# Side-chain swaps in a minibinder against sporulation protein YqfC

The target is sporulation protein YqfC from Clostridia bacterium.

Target sequence: MPRISRFLELPPEIIYNLPKMTLIGNLQIKIENHRGLIEYTTGKVRVAVNQGEVEILGKNLIICSISREGLCLEGEIDGFKYLG

Starting binder sequence: MKKFKKRIIQTFDTEKEAYKAVDKLLKAYGLENAKLIKEKELKYNAVLYEYESKDGKTEAFFLVAYEDGIYNVFMFLYED

Predicted complex (target, then binder):
């Protein structure tokens, strides 16, 4: 009998505390399931996440929304790093 | 859950003017007697404030961020 059930029991995307990041081009980034804002400047935003941080680099970064559920940035987004 | 209603961004040359603006915005949106729920100092001279109205129906976040000689005041307003 093959061990097919092992591959079906642990799909890697079922991790309920990971941040969800959504980009609209290089103009907007939305971060859900974050653990709080660490740093805000117009060139760098750092956000705590489960077991790490996300660092967003850019120019003229402005917060479009902040709530307990999420953070949204707009501006010129140069990139992001997931830092453990 | 409260719905997003408004974002306001203002800039000032001094900390005093920035915090006067926070007080004016609190009054303008009916939050002069609101409860300060949270105050968090962020890195690089920024502070995040969370207010909730006494009836629990209005929530406001203020971010006061200093960068390169300028105070940026953000308000994010949420209402039932």
């Amino acid at each position: 009998m093959p061990r097919i059930s092992r591959f079906l029991e642990l799909p890697p995307e079922i991790i309920y505390n990971l941040p969800k990041m959504t980009l609209i081009g290089n103009l907007q980034i939305k971060i859900e399931n974050h653990r709080g804002l660490i740093e805000y400047t117009t060139g760098k935003v750092r956000v705590a996440v489960n077991q790490g941080e996300v660092e967003i680099l850019g120019k003229n970064l402005i917060i479009c929304s902040i709530s307990r559920e999420g953070l949204c940035l707009e501006g010129e987004i140069d990139g992001f790093k997931y830092l453990g | 859950m409260k719905k997003f209603k408004k974002r306001i961004i203002q800039t000032f040359d001094t900390e005093k003017e920035a915090y006067k603006a926070v007080d004016k915005l609190l009054k303008a949106y009916g939050l002069e007697n609101a409860k300060l729920i949270k105050e968090k100092e962020l890195k690089y001279n920024a502070v995040l404030y969370e207010y909730e109205s006494k009836d629990g129906k209005t929530e406001a976040f203020f971010l006061v961020a200093y960068e390169d000689g300028i105070y940026n005041v953000f308000m994010f307003l949420y209402e039932d």

All structures and outcomes here are a model's predictions, plausible but untested by experiment.

1. Incorporating F61→L/L63→I is predicted to reduce affinity sharply. In the starting design, these neighbors on binder strand 4 rest against target S67 and Y40, respectively. Both stay hydrophobic, but one loses its ring and the other branches closer to the backbone. The variant cannot be placed reliably on the target, which suggests that shape matters at one or both sites. The starting design remains the parent sequence.

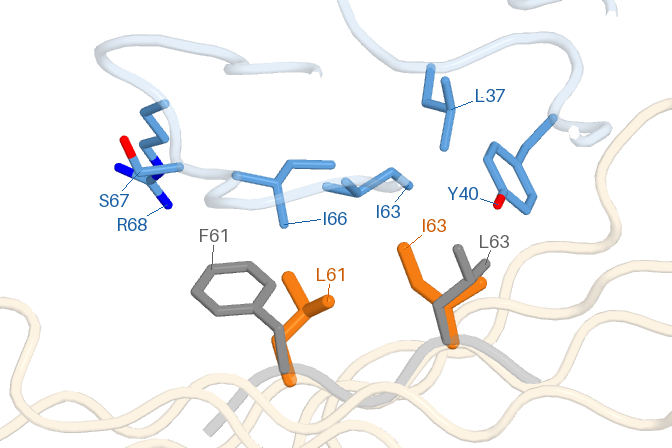
F61→L/L63→I near target Y40, I66 and S67, with old side chains gray, new ones orange and target residues blue. Each close-up shows one of several predicted models, with close polar atoms joined by dashes; the text counts only contacts that most of the models share.

2. According to the prediction, the R7→E/F76→A variant binds far worse than the parent sequence. Binder R7 normally hydrogen-bonds to the target's I63 backbone, touches C64 and forms a salt bridge with E74, while binder F76 lies across target I63 through I66. No convincing complex emerges after the swaps. An acid facing target E74 and a cavity where the ring sat could each be responsible.

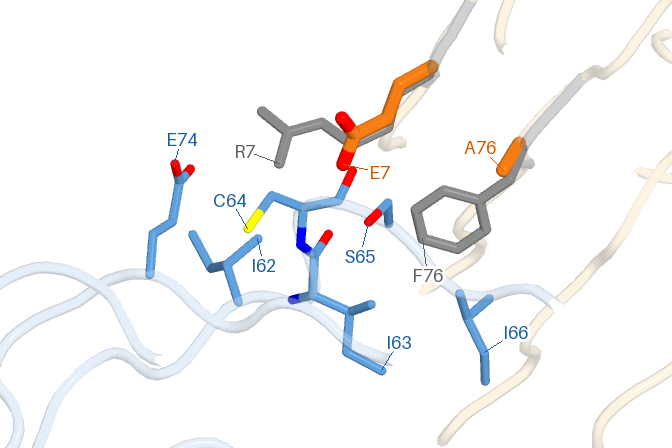
R7→E/F76→A overlaid on the parent pose, beside target I62 through I66 and E74.

3. If I70→K/Y78→W goes ahead, the parent sequence is expected to be outperformed as a binder. On binder strand 5, W78 keeps the tyrosine's hydrogen bond to the target's I66 backbone and its contact with S67, and adds packing against I66. Binder F4 now reaches target S65, and binder E50 and F61 lean on target R68, though binder F74 leaves target I62. Position 70 makes no lasting contact with either side chain, so the broader indole is the likelier contributor, although it is not tested alone. Both swaps are carried forward.

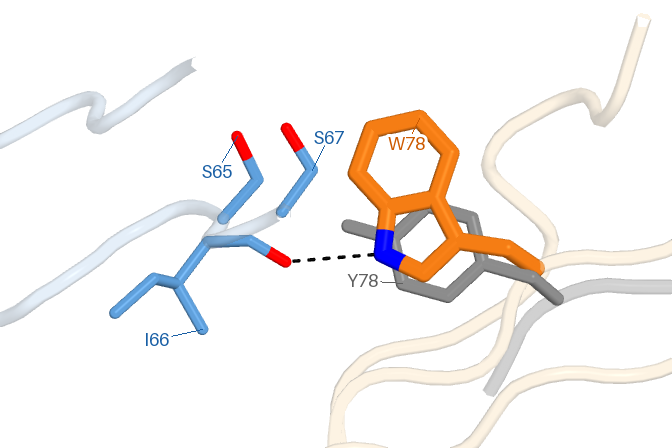
Y78→W beside target S65, I66 and S67.

4. Per the model, Y44→G/F61→Y probably lowers affinity a great deal. Binder Y44 sits in a loop against target E39, and binder F61 covers target I66, S67 and R68. Glycine removes the loop's ring and frees its backbone, while tyrosine adds a hydroxyl at 61. The variant has no dependable pose, so the contacts cannot explain the loss, and the pair is dropped.

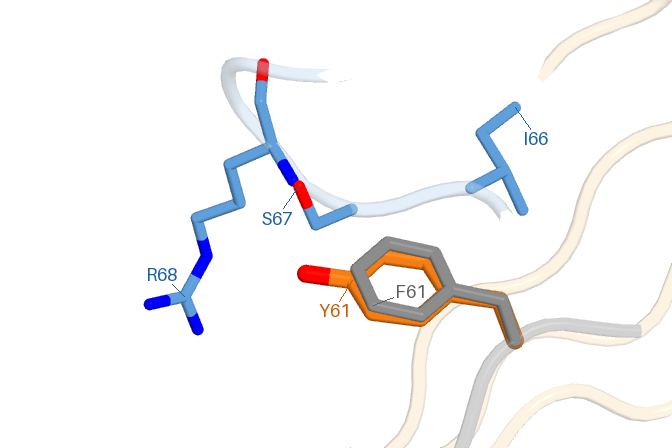
F61→Y superimposed on the parent pose, with target I66, S67 and R68.

5. Incorporating K40→Q/A65→L is expected to weaken binding greatly. In the parent sequence, binder K40 hydrogen-bonds to the backbone of target L37, and binder A65 sits against target Y40. Leucine may be too bulky beside that ring, or glutamine may fail to keep the hydrogen bond. With no settled complex to inspect, both remain possibilities, and neither swap is kept.

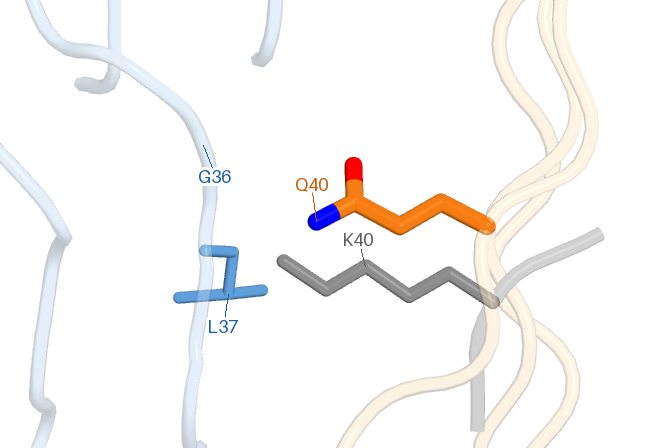
K40→Q next to target G36 and L37.

6. The prediction has the K43→E/F61→Y variant binding better than the parent sequence. On binder strand 2, residue 43 keeps its backbone pairing with target I38, and the new glutamate forms a salt bridge with target R46. That attraction plausibly outweighs having the target's acidic E39 nearby. Binder Y61 still covers target I66 and S67 but no longer leans on R68, and binder L48 loses target I66. Both swaps join the parent sequence, so tyrosine at 61, also present in round 4, is acceptable in this company.

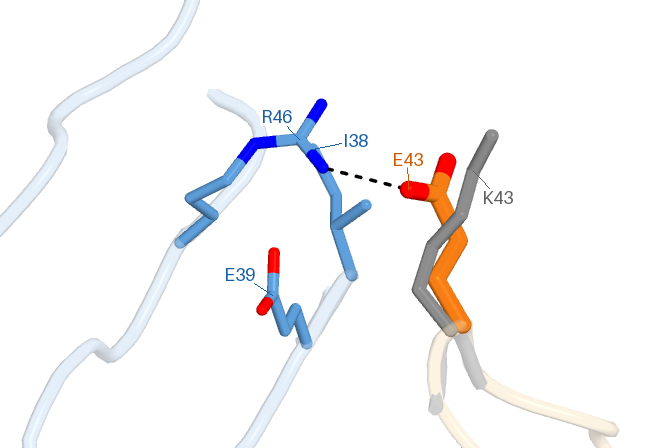
K43→E among target I38, E39 and R46.

7. If Y61→L/F74→L goes ahead, the parent sequence is predicted to remain much the better binder. Binder Y61 lies on target I66 and S67, and binder F74 meets target Y40. With leucine at both positions, the model finds no clear way to dock the binder. Leucine preserves hydrophobicity but probably cannot cover the surface that these flat rings do.

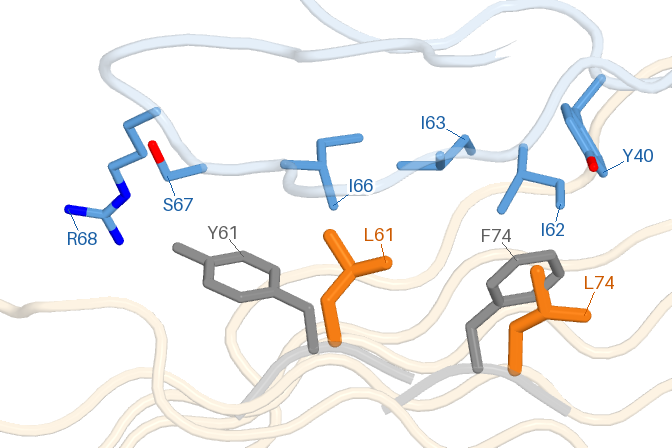
Y61→L/F74→L with target Y40, I62, I66 and S67.

8. Per the model, F74→L/W78→Y probably causes a large drop in affinity. Binder L74 touches target I62 in place of Y40, and binder I9 also settles against I62. Binder Y78 retains the hydrogen bond to the backbone of target I66 but gives up packing on that residue, and binder F4 loses target S65. This undoes part of round 3, and the new contacts at I62 apparently do not repay the lost aromatic packing. The parent sequence stands.

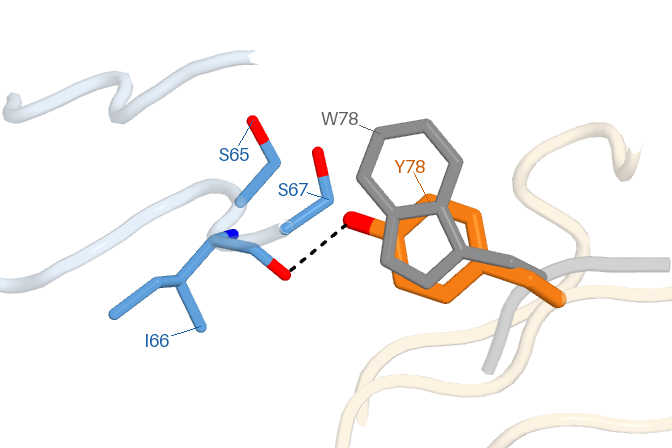
W78→Y alongside target S65, I66 and S67.

9. Incorporating Y61→K/E67→M is predicted to cut affinity severely. Binder E67, on strand 4, fits against target T41 and T42 and hydrogen-bonds to both the backbone and side chain of T42. Methionine cannot reproduce that polar grip, and lysine at 61 puts a flexible, charged chain where a ring covered target I66. Either could explain why no reliable complex forms, and both are discarded.

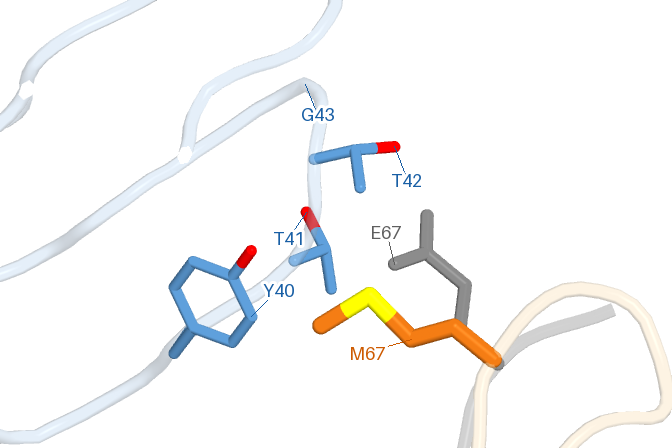
E67→M laid over the parent pose, near target Y40 through G43.

10. According to the prediction, the I9→L/L42→M/E67→R variant binds much more weakly than the parent sequence. Binder I9 only grazes target I62, whereas binder L42 nestles against target L37 and I38. The most drastic change chemically is at 67, where a long, positive hydrogen-bond donor replaces the acceptor facing target T42. That is a reasonable suspect, but the variant's placement is uncertain and the swaps cannot be separated. None is retained.

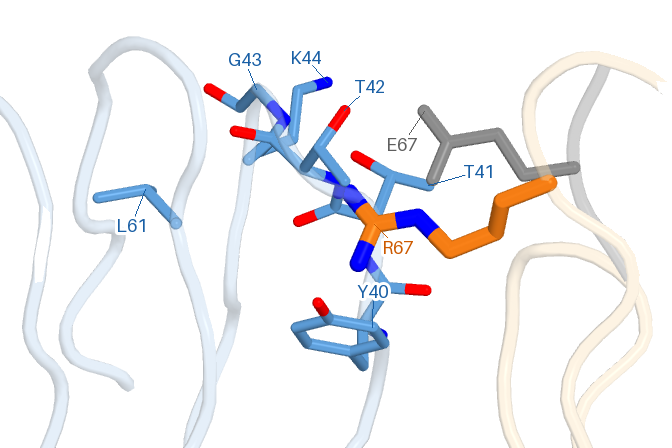
E67→R overlaid on the parent pose, near target Y40 through K44.

11. If E43→I/E50→W goes ahead, the parent sequence is expected to stay far ahead as a binder. Binder I43 preserves the backbone pairing and packing with target I38 but cannot form the salt bridge to R46. On strand 3, binder E50 had both touched target R68 and paired with its charge, whereas tryptophan finds no steady partner. The binder still docks, so the loss points to the value of matching these arginines with acids.

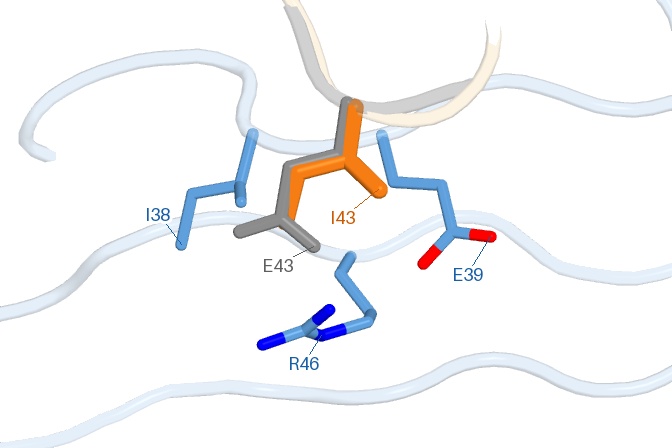
E43→I beside target I38, E39 and R46.

12. Per the model, Y61→L/F74→Y probably lowers affinity. Binder Y74 gains hydrogen bonds to target Y40 and the I63 backbone, along with packing on I62 and I63. However, binder L61 holds target I66 without S67, binder F4 leaves target S65, and binder E50 and E59 lose their salt bridges to target R68. Attractive local gains seem to be outweighed by loosening along this edge, and the parent sequence is unchanged.

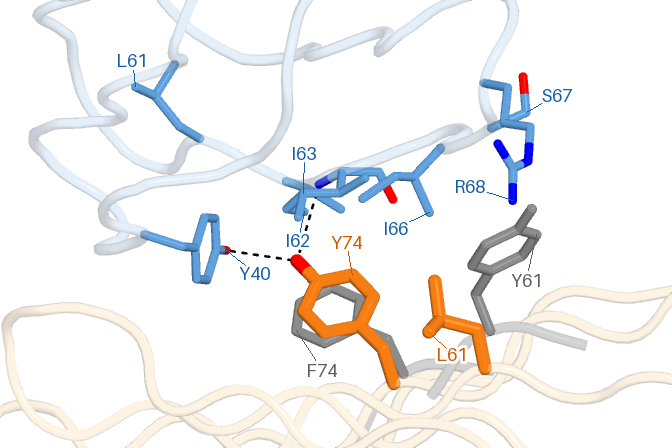
Y61→L/F74→Y with target Y40, I62, I63 and I66 through R68.

13. Incorporating Y61→A/W78→Y is computed to reduce affinity steeply. Binder A61 has no lasting contact with the target, and Y78 again keeps its hydrogen bond to target I66 while losing the packing. Binder L63 picks up target L37, but the salt bridges from binder E50 and E59 to target R68 disappear. Their loss here and in round 12 hints that a ring at 61 helps organize this corner. Neither swap is adopted.

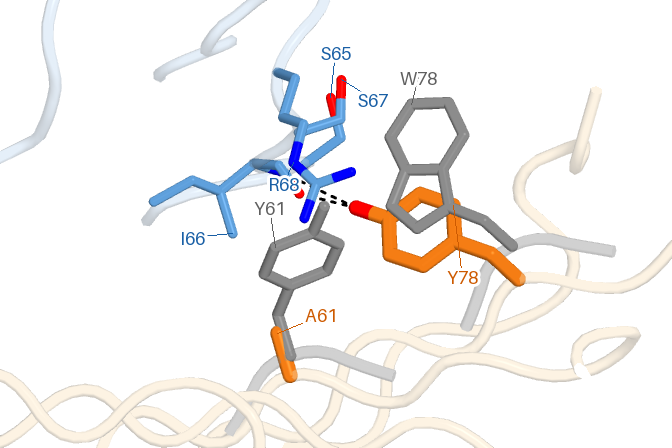
Y61→A/W78→Y facing target S65 through R68.

14. The E59→D/A65→E variant is predicted to bind far worse than the parent sequence. Aspartate shortens the binder acid that reaches target R68, while glutamate at 65 puts bulk and charge where a methyl group met target Y40. The model gives no trustworthy arrangement, and the pair is set aside. As in round 5, crowding at Y40 is plausible, though position 65 does not change alone in either round.

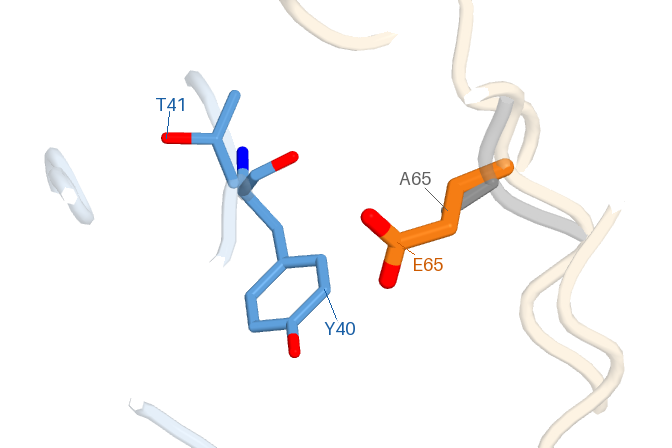
A65→E superimposed on the parent pose, by target Y40 and T41.

15. If I9→V/E50→D/E59→Y goes ahead, the model expects the parent sequence to remain by far the stronger binder. Valine trims a binder residue that merely brushes target I62. The other swaps alter the glutamates paired with target R68, shortening one and removing the other's charge. Poorer charge pairing is a sensible guess, but there is no well-defined complex to check it against.

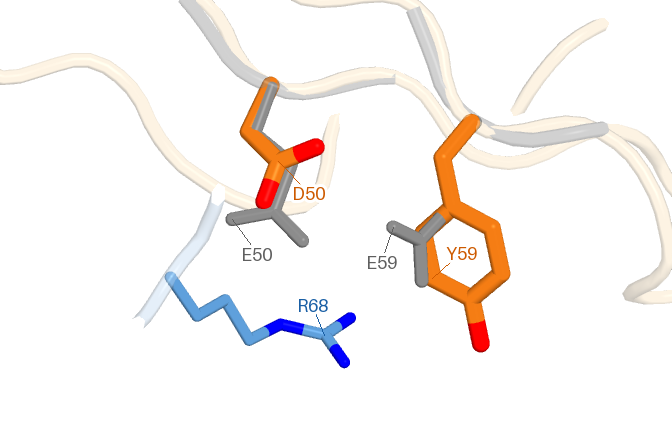
E50→D/E59→Y laid over the parent pose, around target R68.

16. Per the model, F4→L/E50→A probably weakens binding. Binder F4 rested on target S65, whereas leucine only skims C64 and S65. Binder A50 lets go of target R68, and binder R7 loses its hydrogen bond to the backbone of target I63. Binder E52 steps in to pair with R68, and binder L63 gains target L37, but this compensation appears incomplete. The parent sequence is retained.

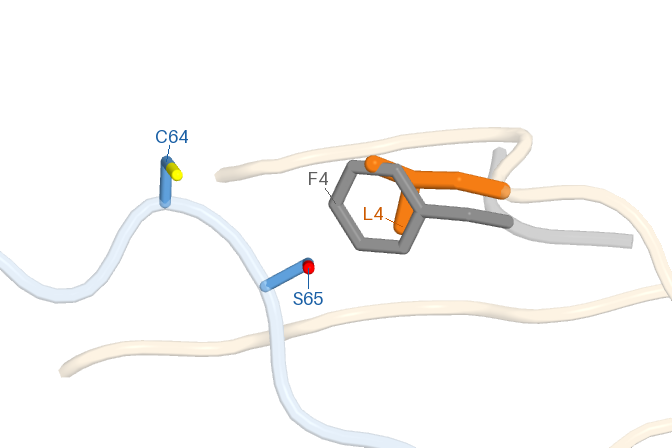
F4→L next to target C64 and S65.

17. Incorporating E50→Q/E67→D is expected to reduce affinity heavily. Both swaps look conservative, but glutamine removes the binder's charge at 50, opposite target R68, and aspartate draws back the carboxylate that hydrogen-bonds to target T42. The variant has no assured docking position and is not kept. Charge at 50, reach at 67, or both seem to matter.

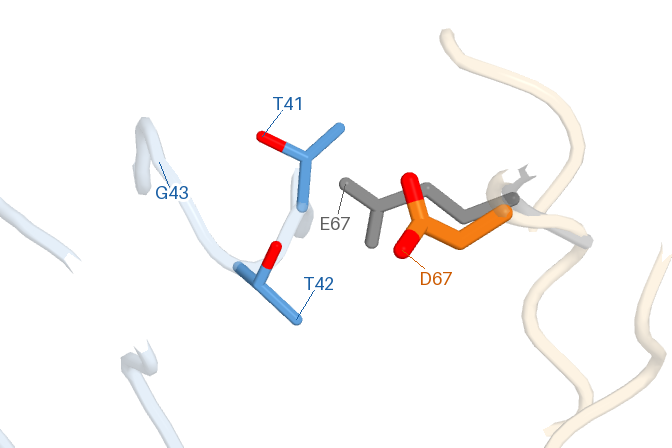
E67→D overlaid on the parent pose, with target T41, T42 and G43.

18. According to the prediction, the Y61→E/A65→S/E67→N variant binds much worse than the parent sequence. All three swaps lie on binder strand 4. They replace the ring over target I66 and S67 with an acid, add a hydroxyl by target Y40, and offer target T42 a shorter, neutral partner. The model cannot settle on a complex, so the loss cannot be assigned to any one swap, and all are dropped.

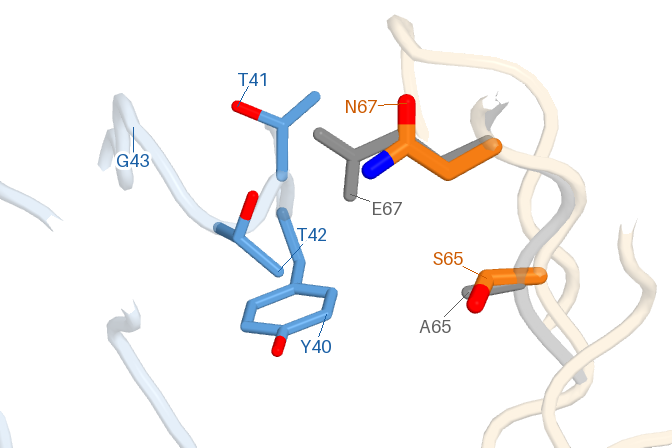
A65→S/E67→N superimposed on the parent pose, near target Y40 through G43.

19. If Y44→G/E59→T/Y66→H goes ahead, the parent sequence is predicted to be surpassed as a binder. Binder G44 only skims target E39, Y40 and T41, but its neighbor E43 gains a backbone-to-backbone hydrogen bond with target Y40 and shifts its packing from I38 to E39. Binder F74 also regains target I62. T59 gives up the salt bridge to target R68, and binder residue 66 has no steady contact before or after. Glycine may let the strand pairing extend, but any benefit depends on context, since it also appears in round 4, with lysine still at 43. All three swaps are kept.

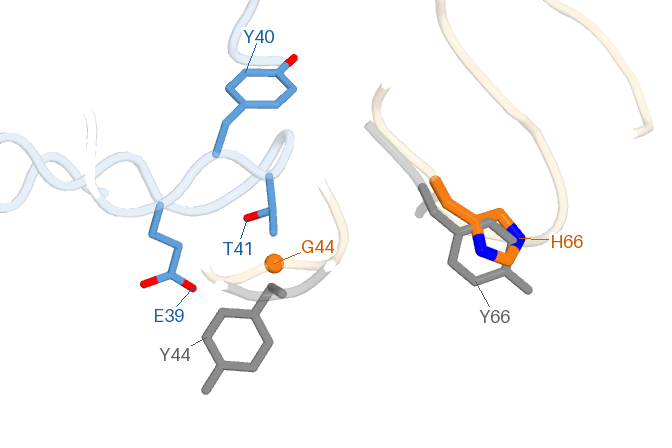
Y44→G/Y66→H with target E39, Y40 and T41.

The best design overall comes from round 19 and carries K43→E/Y44→G/E59→T/F61→Y/Y66→H/I70→K/Y78→W. It is predicted to bind far better than the starting design, with a confidently modelled interface.

Final binder sequence: MKKFKKRIIQTFDTEKEAYKAVDKLLKAYGLENAKLIKEKELEGNAVLYEYESKDGKTTAYFLVAHEDGKYNVFMFLWED

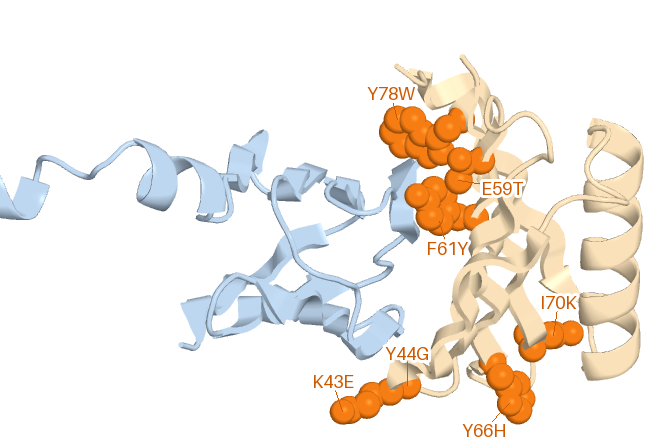
The final complex, with the target pale blue, the binder pale orange and side chains that differ from the start as orange spheres.

The predictions favor a binder sheet that lays aromatic rings over the target's I62 to S67 stretch. Binder F76 spans I63 through I66, F4 covers S65, and W78 and Y61 share I66 and S67, with Y61 also hydrogen-bonding to the backbone of target R68 in the final design. Target Y40 is met by binder F74, L63 and a small A65.

Around this core, the predictions favor backbone pairing and matched charges. Binder E43 pairs with the backbone of target I38 and Y40 and the charge of R46, flanked on the binder by a hydrophobic L42 and a flexible G44. Binder E50 and E52 engage target R68, and in that setting the acid at 59 is dispensable. Binder R7 pairs with target E74, and a full-length glutamate at binder position 67 holds target T42.

The changes to avoid are shrinking the interface rings, enlarging residue 65, and replacing the glutamates at 43, 50 or 67, even with close relatives at the latter two. Because every swap comes in combination, these preferences are inferred from patterns across rounds.